# Recognizing a helical surface on a Sphaerotilus TPR repeat protein

The site on this TPR repeat protein from Sphaerotilus poses a problem of mixed chemistry. Its helices display leucines and aromatic rings alongside arginines and aspartates, so a partner must cover nonpolar surface without leaving charged groups cut off from water or countercharge. Here that partner is a 75-residue minibinder with two helices, the first of which supplies most of the contacts. All structures and binding changes described are computed, not measured in a laboratory.

Target sequence: MHTLNTSSLRRCLSVLVLAGAPLGTAWAGYDDGVVAYQRGRHDVALKEFADAAARGDARAQRSLGLMHERGEGVPRDPAQAAECYRKAIAQGLASAQYNLAFVTQAPQSGAPVAVHLATSRP

Starting binder: SLAELRREYRAAKRYFQRNIFNSQAEIDAAKNFMTGQGGEPAAKARRFVERSKRLKARLQRQYRAIQREYREAVA

The predicted pose of the binder on its target:
Amino acid sequence: MHTLNTSSLRRCLSVLVLAGAPLGTAWAGYDDGVVAYQRGRHDVALKEFADAAARGDARAQRSLGLMHERGEGVPRDPAQAAECYRKAIAQGLASAQYNLAFVTQAPQSGAPVAVHLATSRP
Amino acid sequence: SLAELRREYRAAKRYFQRNIFNSQAEIDAAKNFMTGQGGEPAAKARRFVERSKRLKARLQRQYRAIQREYREAVA
């Protein structure tokens, strides 16, 4: 007879809530996007990430960028991916700087990155 | 009730699924950046990858523990 584990599970779930796990609807769209993406339903994932990104979810914004970068559910578009990554950075996801740097340094044709001798803005 | 327990477990599952997914995205982004990079930018990205891997591993362990507790609670 296993009557004790329900209390343990509720305590674990309560810790997640106290650790700042959001309870709002803003997370629902991103969660649905993640599930759809993991199941290979790129059309659904794209819509869910786009909706969550429009509501200010920085992780959804980065995921949307990744789908544009890879051509998943949309034609491959590194320029659109870069815009998504900039928005994710602006919304506080600093690690999207790695995504932005990669997509702005790589050739769009799929060829290996040519040697970049200098960034010369002036 | 069992219905309440299922709802709470589903919320926890979504929490772990999204955070593990995001941790992997963090790892992938920094690894891609490191391709063709050297020096301090690459070293910094490598340290970020290692931190992100540790977070992902912790989340996976916690998720497995909650899955075990749930399975026992509904058995």

Each step compares one replacement in the binder with the reference, meaning the best design so far. The starting binder is the first reference.

## 1. p.Tyr15Leu

Binder Tyr15, on the first helix, rests against target Leu16 and Ala21. With leucine in its place, the design ranks lower, and tyrosine stays. Leu15 still meets target Leu16 but no longer reaches Ala21. Binder Glu8 and Arg14 also lose packing, although binder Glu69 gains a hydrogen bond to target Ser8. The thinner packing plausibly explains the cost in this setting.

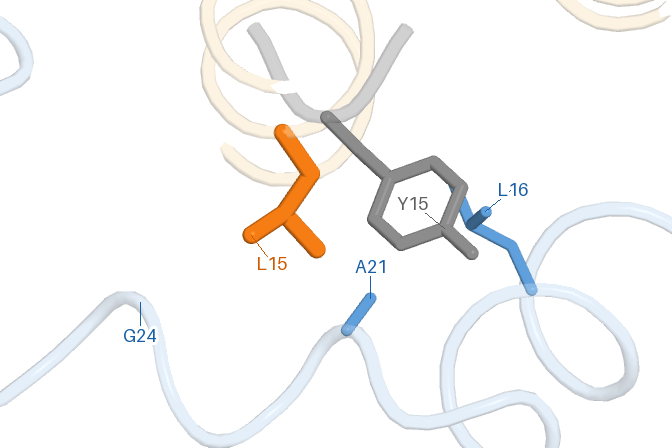
The p.Tyr15Leu replacement, with the old side chain in gray, the new one in orange, and target Leu16, Ala21 and Gly24 in blue. In every panel, a dashed line is a polar contact in that particular model; only those that persist from model to model count as bonds in the text.

## 2. p.Glu26Asp

In the binder's first helix, Glu26 lies against target Arg62, forms a salt bridge with it and hydrogen-bonds to target Ser95. Shortening it to aspartate is predicted to improve binding, and this variant becomes the reference. Asp26 keeps both polar interactions while giving up the packing. With one methylene fewer, it may hold the same partners at a smaller cost in flexibility.

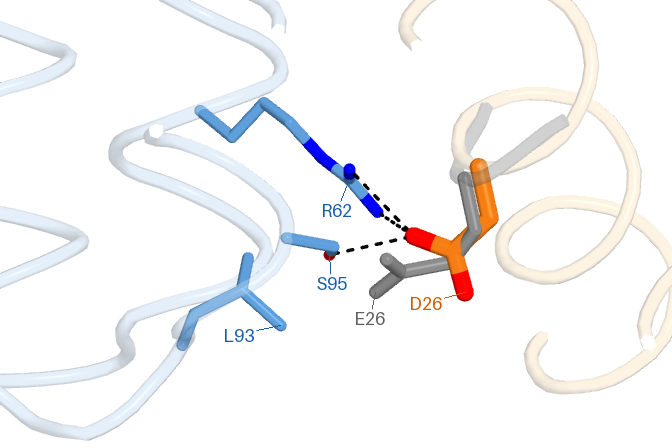
The site of p.Glu26Asp, with target Arg62, Leu93 and Ser95.

## 3. p.Phe21Met

The ring of binder Phe21, midway along the first helix, sits against target Val34, Tyr37 and Gln38. Methionine here is far inferior by the score, so phenylalanine is retained. Met21 touches only Val34 of that group. A flexible chain, although hydrophobic, apparently cannot cover this patch as a broad, rigid ring does.

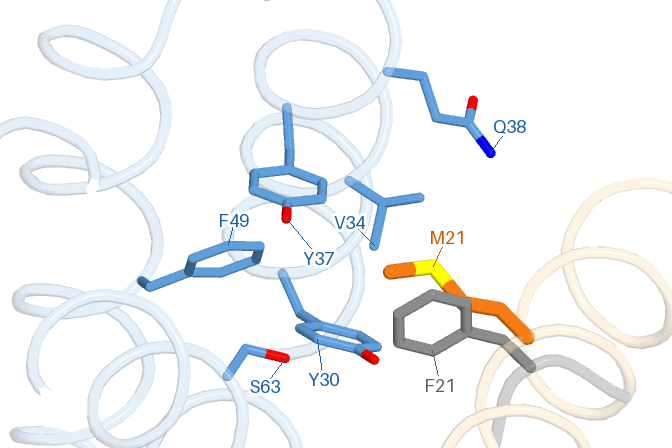
The p.Phe21Met replacement among target residues including Val34, Tyr37, Gln38 and Phe49.

## 4. p.Ala25Leu

One helical turn onward, binder Ala25 only grazes target Arg62. The calculation favors leucine, which joins Asp26 in the reference. Leu25 lies against target Arg62 and Leu66, and a close approach of like charges, binder Arg18 and target Arg59, disappears. The larger side chain probably fills unused space, since the hydrocarbon stem of an arginine offers packing surface much as a leucine does.

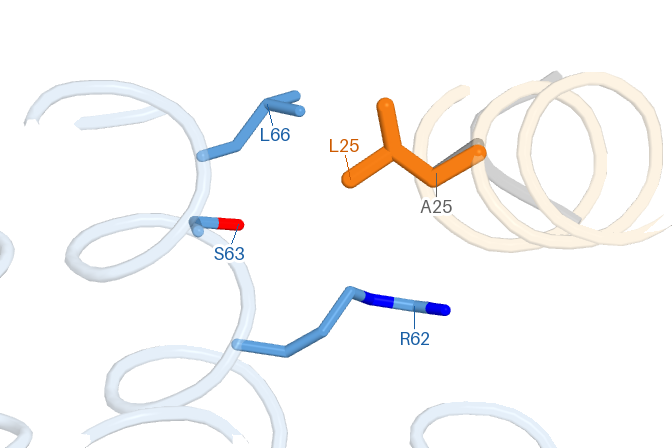
The p.Ala25Leu replacement beside target Arg62, Ser63 and Leu66.

## 5. p.Tyr15Ile

In the current reference, binder Tyr15 makes only glancing contact with target Leu16 and Val17. The isoleucine variant ranks about the same and is not adopted. Ile15 settles against target Leu16, the binder shifts its pose, and binder Phe16 also meets that leucine. Unlike in step 1, tyrosine has no contact with target Ala21 to lose, which may explain the tolerance.

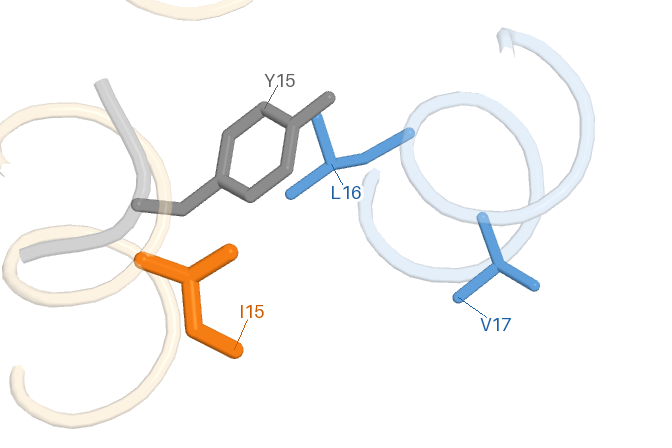
Target Leu16 and Val17 at the site of p.Tyr15Ile.

## 6. p.Asn32Arg

Binder Asn32, late in the first helix, leans on target Phe102. Arginine is predicted to be harmless but no better, and asparagine remains. Arg32 preserves the ring contact and adds a salt bridge to target Glu69 as the pose shifts. The new ion pair may only repay the cost of ordering a long side chain and drawing charges away from water.

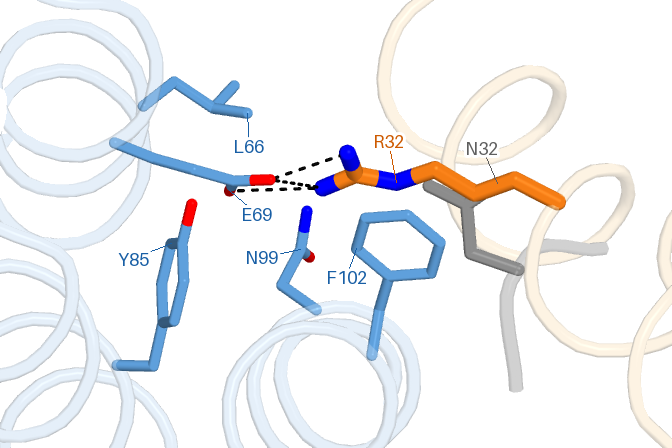
The p.Asn32Arg replacement with target Leu66, Glu69, Tyr85, Asn99 and Phe102.

## 7. p.Glu69Leu

The binder's own Glu69, on the second helix, touches target Leu9. Exchanging it for leucine leaves the ranking essentially unchanged, and the reference stands. Leu69 contacts target Ser8 and Leu9, while binder Phe16 picks up target Leu16. These contacts do not explain why the added packing brings no advantage.

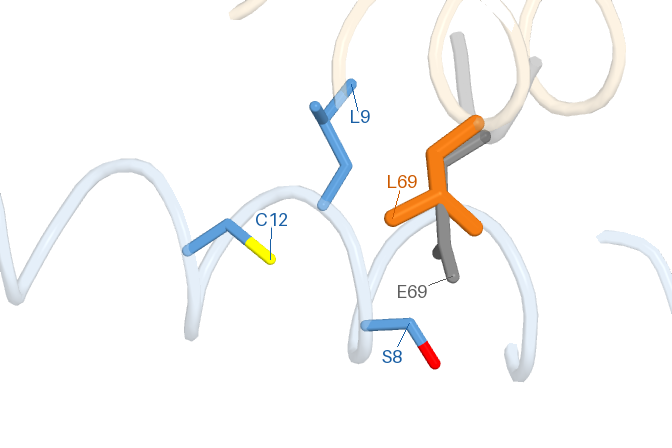
A view of p.Glu69Leu with target Ser8, Leu9 and Cys12.

## 8. p.Asn22Trp

Near the center of the first helix, binder Asn22 hydrogen-bonds to target Tyr30 and fits against both Tyr30 and Arg59. Tryptophan is strongly disfavored by the calculation and is dropped. Trp22 touches the same residues but lacks the hydrogen bond, and binder Leu25 parts from target Arg62. The bulky indole likely disturbs its neighbors as well as removing a polar link.

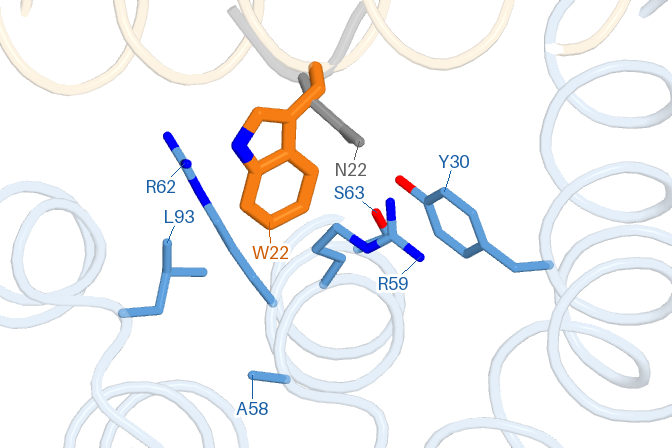
The p.Asn22Trp replacement amid target residues including Tyr30, Arg59 and Arg62.

## 9. p.Tyr15Phe

This replacement removes the hydroxyl from binder Tyr15, which brushes target Leu16 and Val17. By the score, the variant is level with the reference, so tyrosine is kept. Phe15 rests on target Leu16 in a shifted pose. As with isoleucine, the result suggests that the hydroxyl contributes little in this reference.

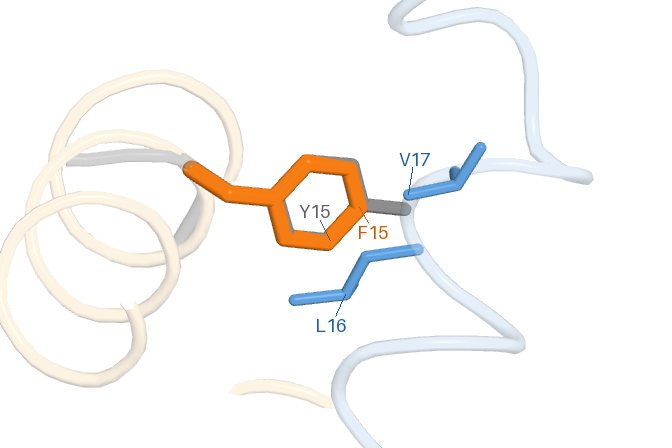
The p.Tyr15Phe replacement next to target Leu16 and Val17.

## 10. p.Ala29Leu

Binder Ala29, on the first helix, lightly touches target Ser95, Tyr98 and Asn99. Leucine is predicted to impair binding severely, and alanine stays. The variant cannot be placed on the target with confidence, so no new contacts can be assigned. One possibility is that the space accepts a methyl group and little more.

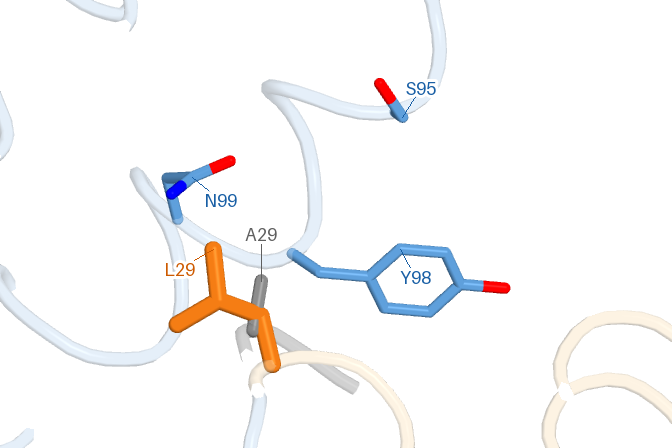
The site of p.Ala29Leu, with target Ser95, Tyr98 and Asn99.

## 11. p.Gln62Trp

From the second helix, binder Gln62 just reaches target Leu16. The calculation is indifferent to tryptophan here, and the reference is unchanged. Trp62 makes equally faint contact, while binder Phe16 gains packing against target Leu16 and binder Arg18 loses packing against target Asp31. The large ring seems to find little surface to cover.

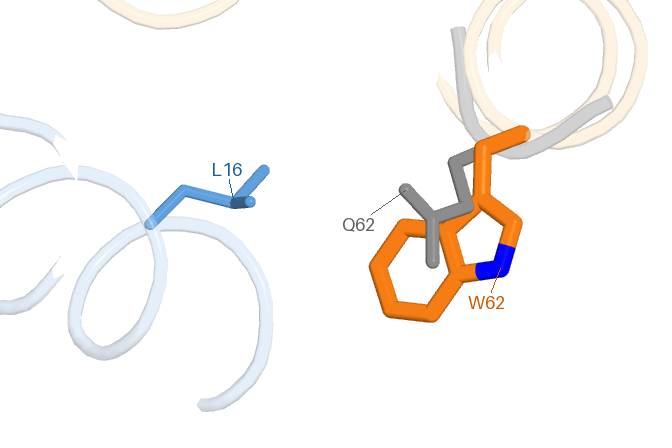
The p.Gln62Trp replacement and target Leu16.

## 12. p.Gly36Ile

Binder Gly36, at the end of the first helix, has no consistent contact with the target. The isoleucine variant ranks higher and becomes the reference, carrying Leu25 and Asp26 with it. Ile36 engages target Phe102, Gln105 and Ala106, and binder Phe16 meets target Leu16. The gain probably comes from extending the interface over a largely nonpolar patch that glycine leaves uncovered.

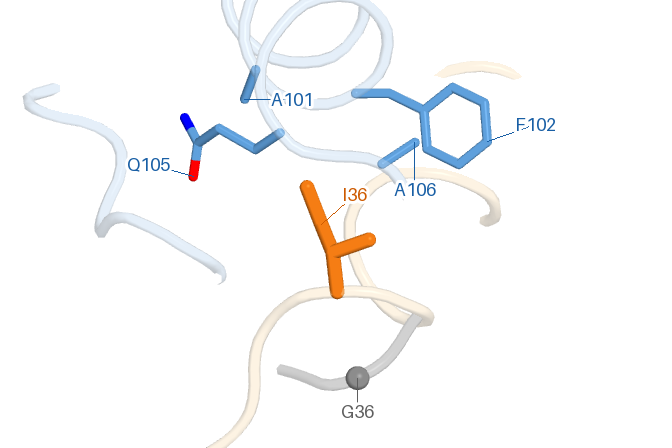
The p.Gly36Ile replacement with target Ala101, Phe102, Gln105 and Ala106.

## 13. p.Ala29Leu

With Ile36 now in the binder, Ala29 skims target Arg62, Ser95, Tyr98 and Asn99. Leucine ranks far lower in this setting too and is rejected. This time it has a defined place, against target Arg62 and Asn99. Binder Gln37 gains a hydrogen bond to target Gln105, but binder Leu25 loses target Leu66. Together with step 10, this suggests that extra bulk wedges apart closely fitted surfaces.

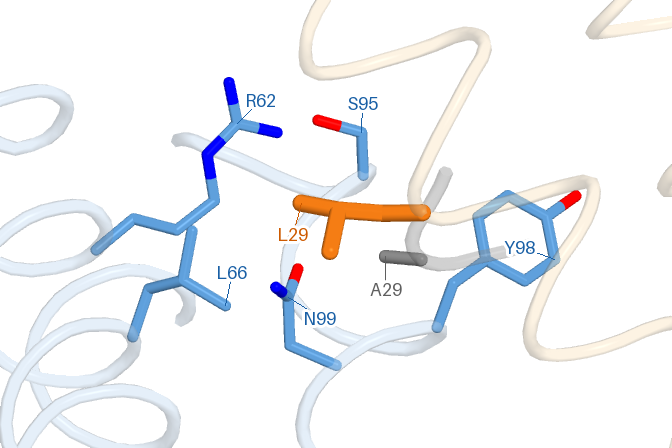
Target Arg62, Leu66, Ser95, Tyr98 and Asn99 around p.Ala29Leu.

## 14. p.Arg18Ile

Binder Arg18, on the first helix, runs along target Trp27, Tyr30 and Asp31 and forms a salt bridge with the aspartate. Isoleucine is predicted to be harmless, without benefit, and is not carried forward. Ile18 contacts target Tyr30, Asp31 and Val34. Binder Arg14 reaches target Val35 and binder Gln17 hydrogen-bonds to target Gln38, while binder Asn22 loses target Arg59. The salt bridge appears dispensable, perhaps because the new contacts compensate.

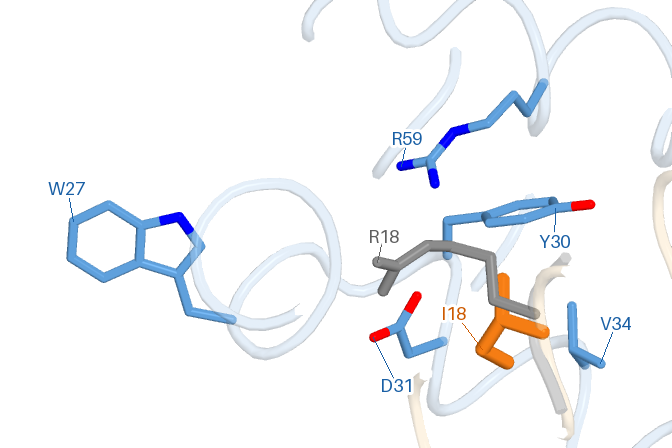
The p.Arg18Ile replacement with target Trp27, Tyr30, Asp31, Val34 and Arg59.

## 15. p.Arg14Lys

One turn earlier, binder Arg14 lies against target Asp31. Lysine is neither superior nor inferior by the score, so arginine remains. Lys14 holds that contact and forms a salt bridge with target Asp32, while binder Phe16 leaves target Leu16. The gain and loss may cancel, or both may be minor.

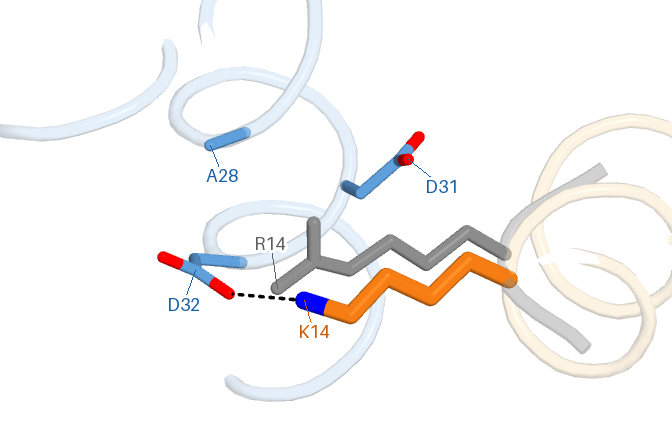
The p.Arg14Lys replacement near target Ala28, Asp31 and Asp32.

## 16. p.Glu8Asp

Early in the first helix, binder Glu8 rests on target Leu13. The shorter acid ranks alongside the reference and does not displace it. Asp8 keeps the leucine contact and adds a hydrogen bond to target Ser14. That bond may be worth little more than the bonds to water it replaces.

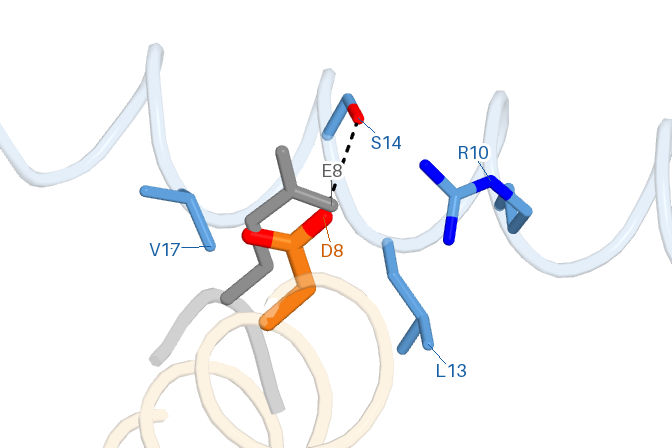
A view of p.Glu8Asp with target Arg10, Leu13, Ser14 and Val17.

## 17. p.Arg18Asn

A short, neutral amide replaces binder Arg18, which touches target Trp27, Tyr30 and Asp31 and pairs with the aspartate's charge. Predicted binding is about the same, and arginine is retained. Asn18 contacts target Tyr30 and Asp31 and hydrogen-bonds to the latter, while binder Arg14 takes over the salt bridge. As in step 14, this part of the target seems to accept more than one arrangement.

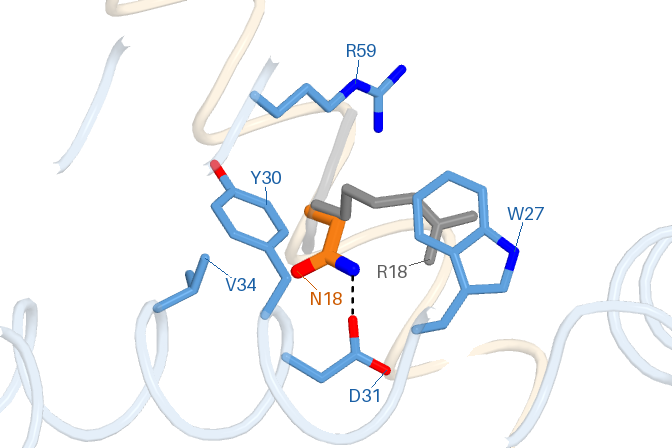
Target Trp27, Tyr30, Asp31, Val34 and Arg59 at the site of p.Arg18Asn.

## 18. p.Arg14Val

Valine removes both length and charge from binder Arg14, which leans on target Asp31. The calculation neither favors nor disfavors it, and the reference stands. Val14 still touches the aspartate. Taken with the lysine result, this suggests that the position needs neither a positive charge nor a long reach.

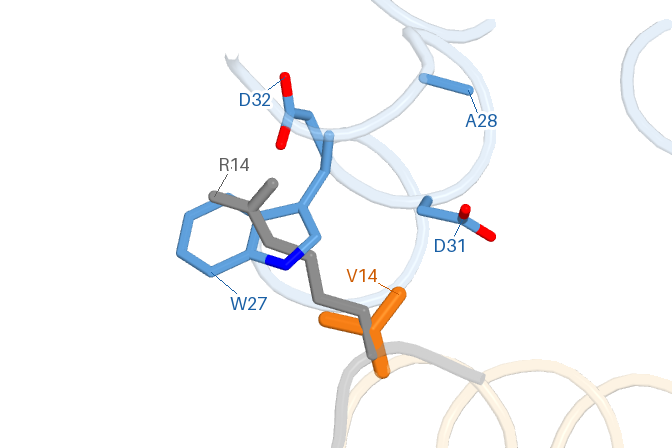
The p.Arg14Val replacement with target Trp27, Ala28, Asp31 and Asp32.

## The resulting design

The best design in the series combines p.Ala25Leu, p.Glu26Asp and p.Gly36Ile. It ranks far higher than the starting binder, and its interface is predicted with confidence.

Final binder: SLAELRREYRAAKRYFQRNIFNSQLDIDAAKNFMTIQGGEPAAKARRFVERSKRLKARLQRQYRAIQREYREAVA

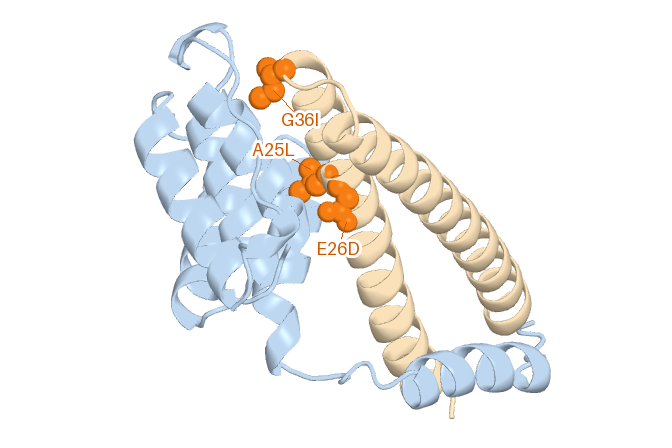
The whole final complex, with the target in pale blue, the binder in pale orange and the side chains that differ from the start as orange spheres.

## What this target asks of a binder

The predictions favor a close fit along the middle and end of the binder's first helix. They prefer an aromatic ring at binder position 21, against target Val34, Tyr37, Gln38 and Phe49, and a compact hydrogen-bonding residue at 22 for target Tyr30. Leucine at 25 covers target Arg62 and Leu66. Aspartate at 26 pairs with target Arg59 and Arg62 in the final model and hydrogen-bonds to target Ser95. Alanine suits position 29, and a branched nonpolar side chain at 36 extends the interface over target Phe102, Gln105 and Ala106. Binder Ala30, Phe33, Ala45 and Phe48 surround target Tyr98, but their contributions are untested.

Binder positions 8, 14, 18, 32, 62 and 69 tolerate the single replacements tried, and added salt bridges or hydrogen bonds among them bring no predicted gain. Position 15 calls for more care, since leucine ranks lower in the starting binder, whereas isoleucine and phenylalanine are neutral in a later reference.

The predictions argue most strongly against trading the ring at 21 for a flexible chain, putting a bulky ring at 22, or enlarging 29 to leucine. Light contact does not by itself mean spare room: the same change from alanine to leucine is predicted to be helpful at binder position 25 and very harmful one turn away at 29.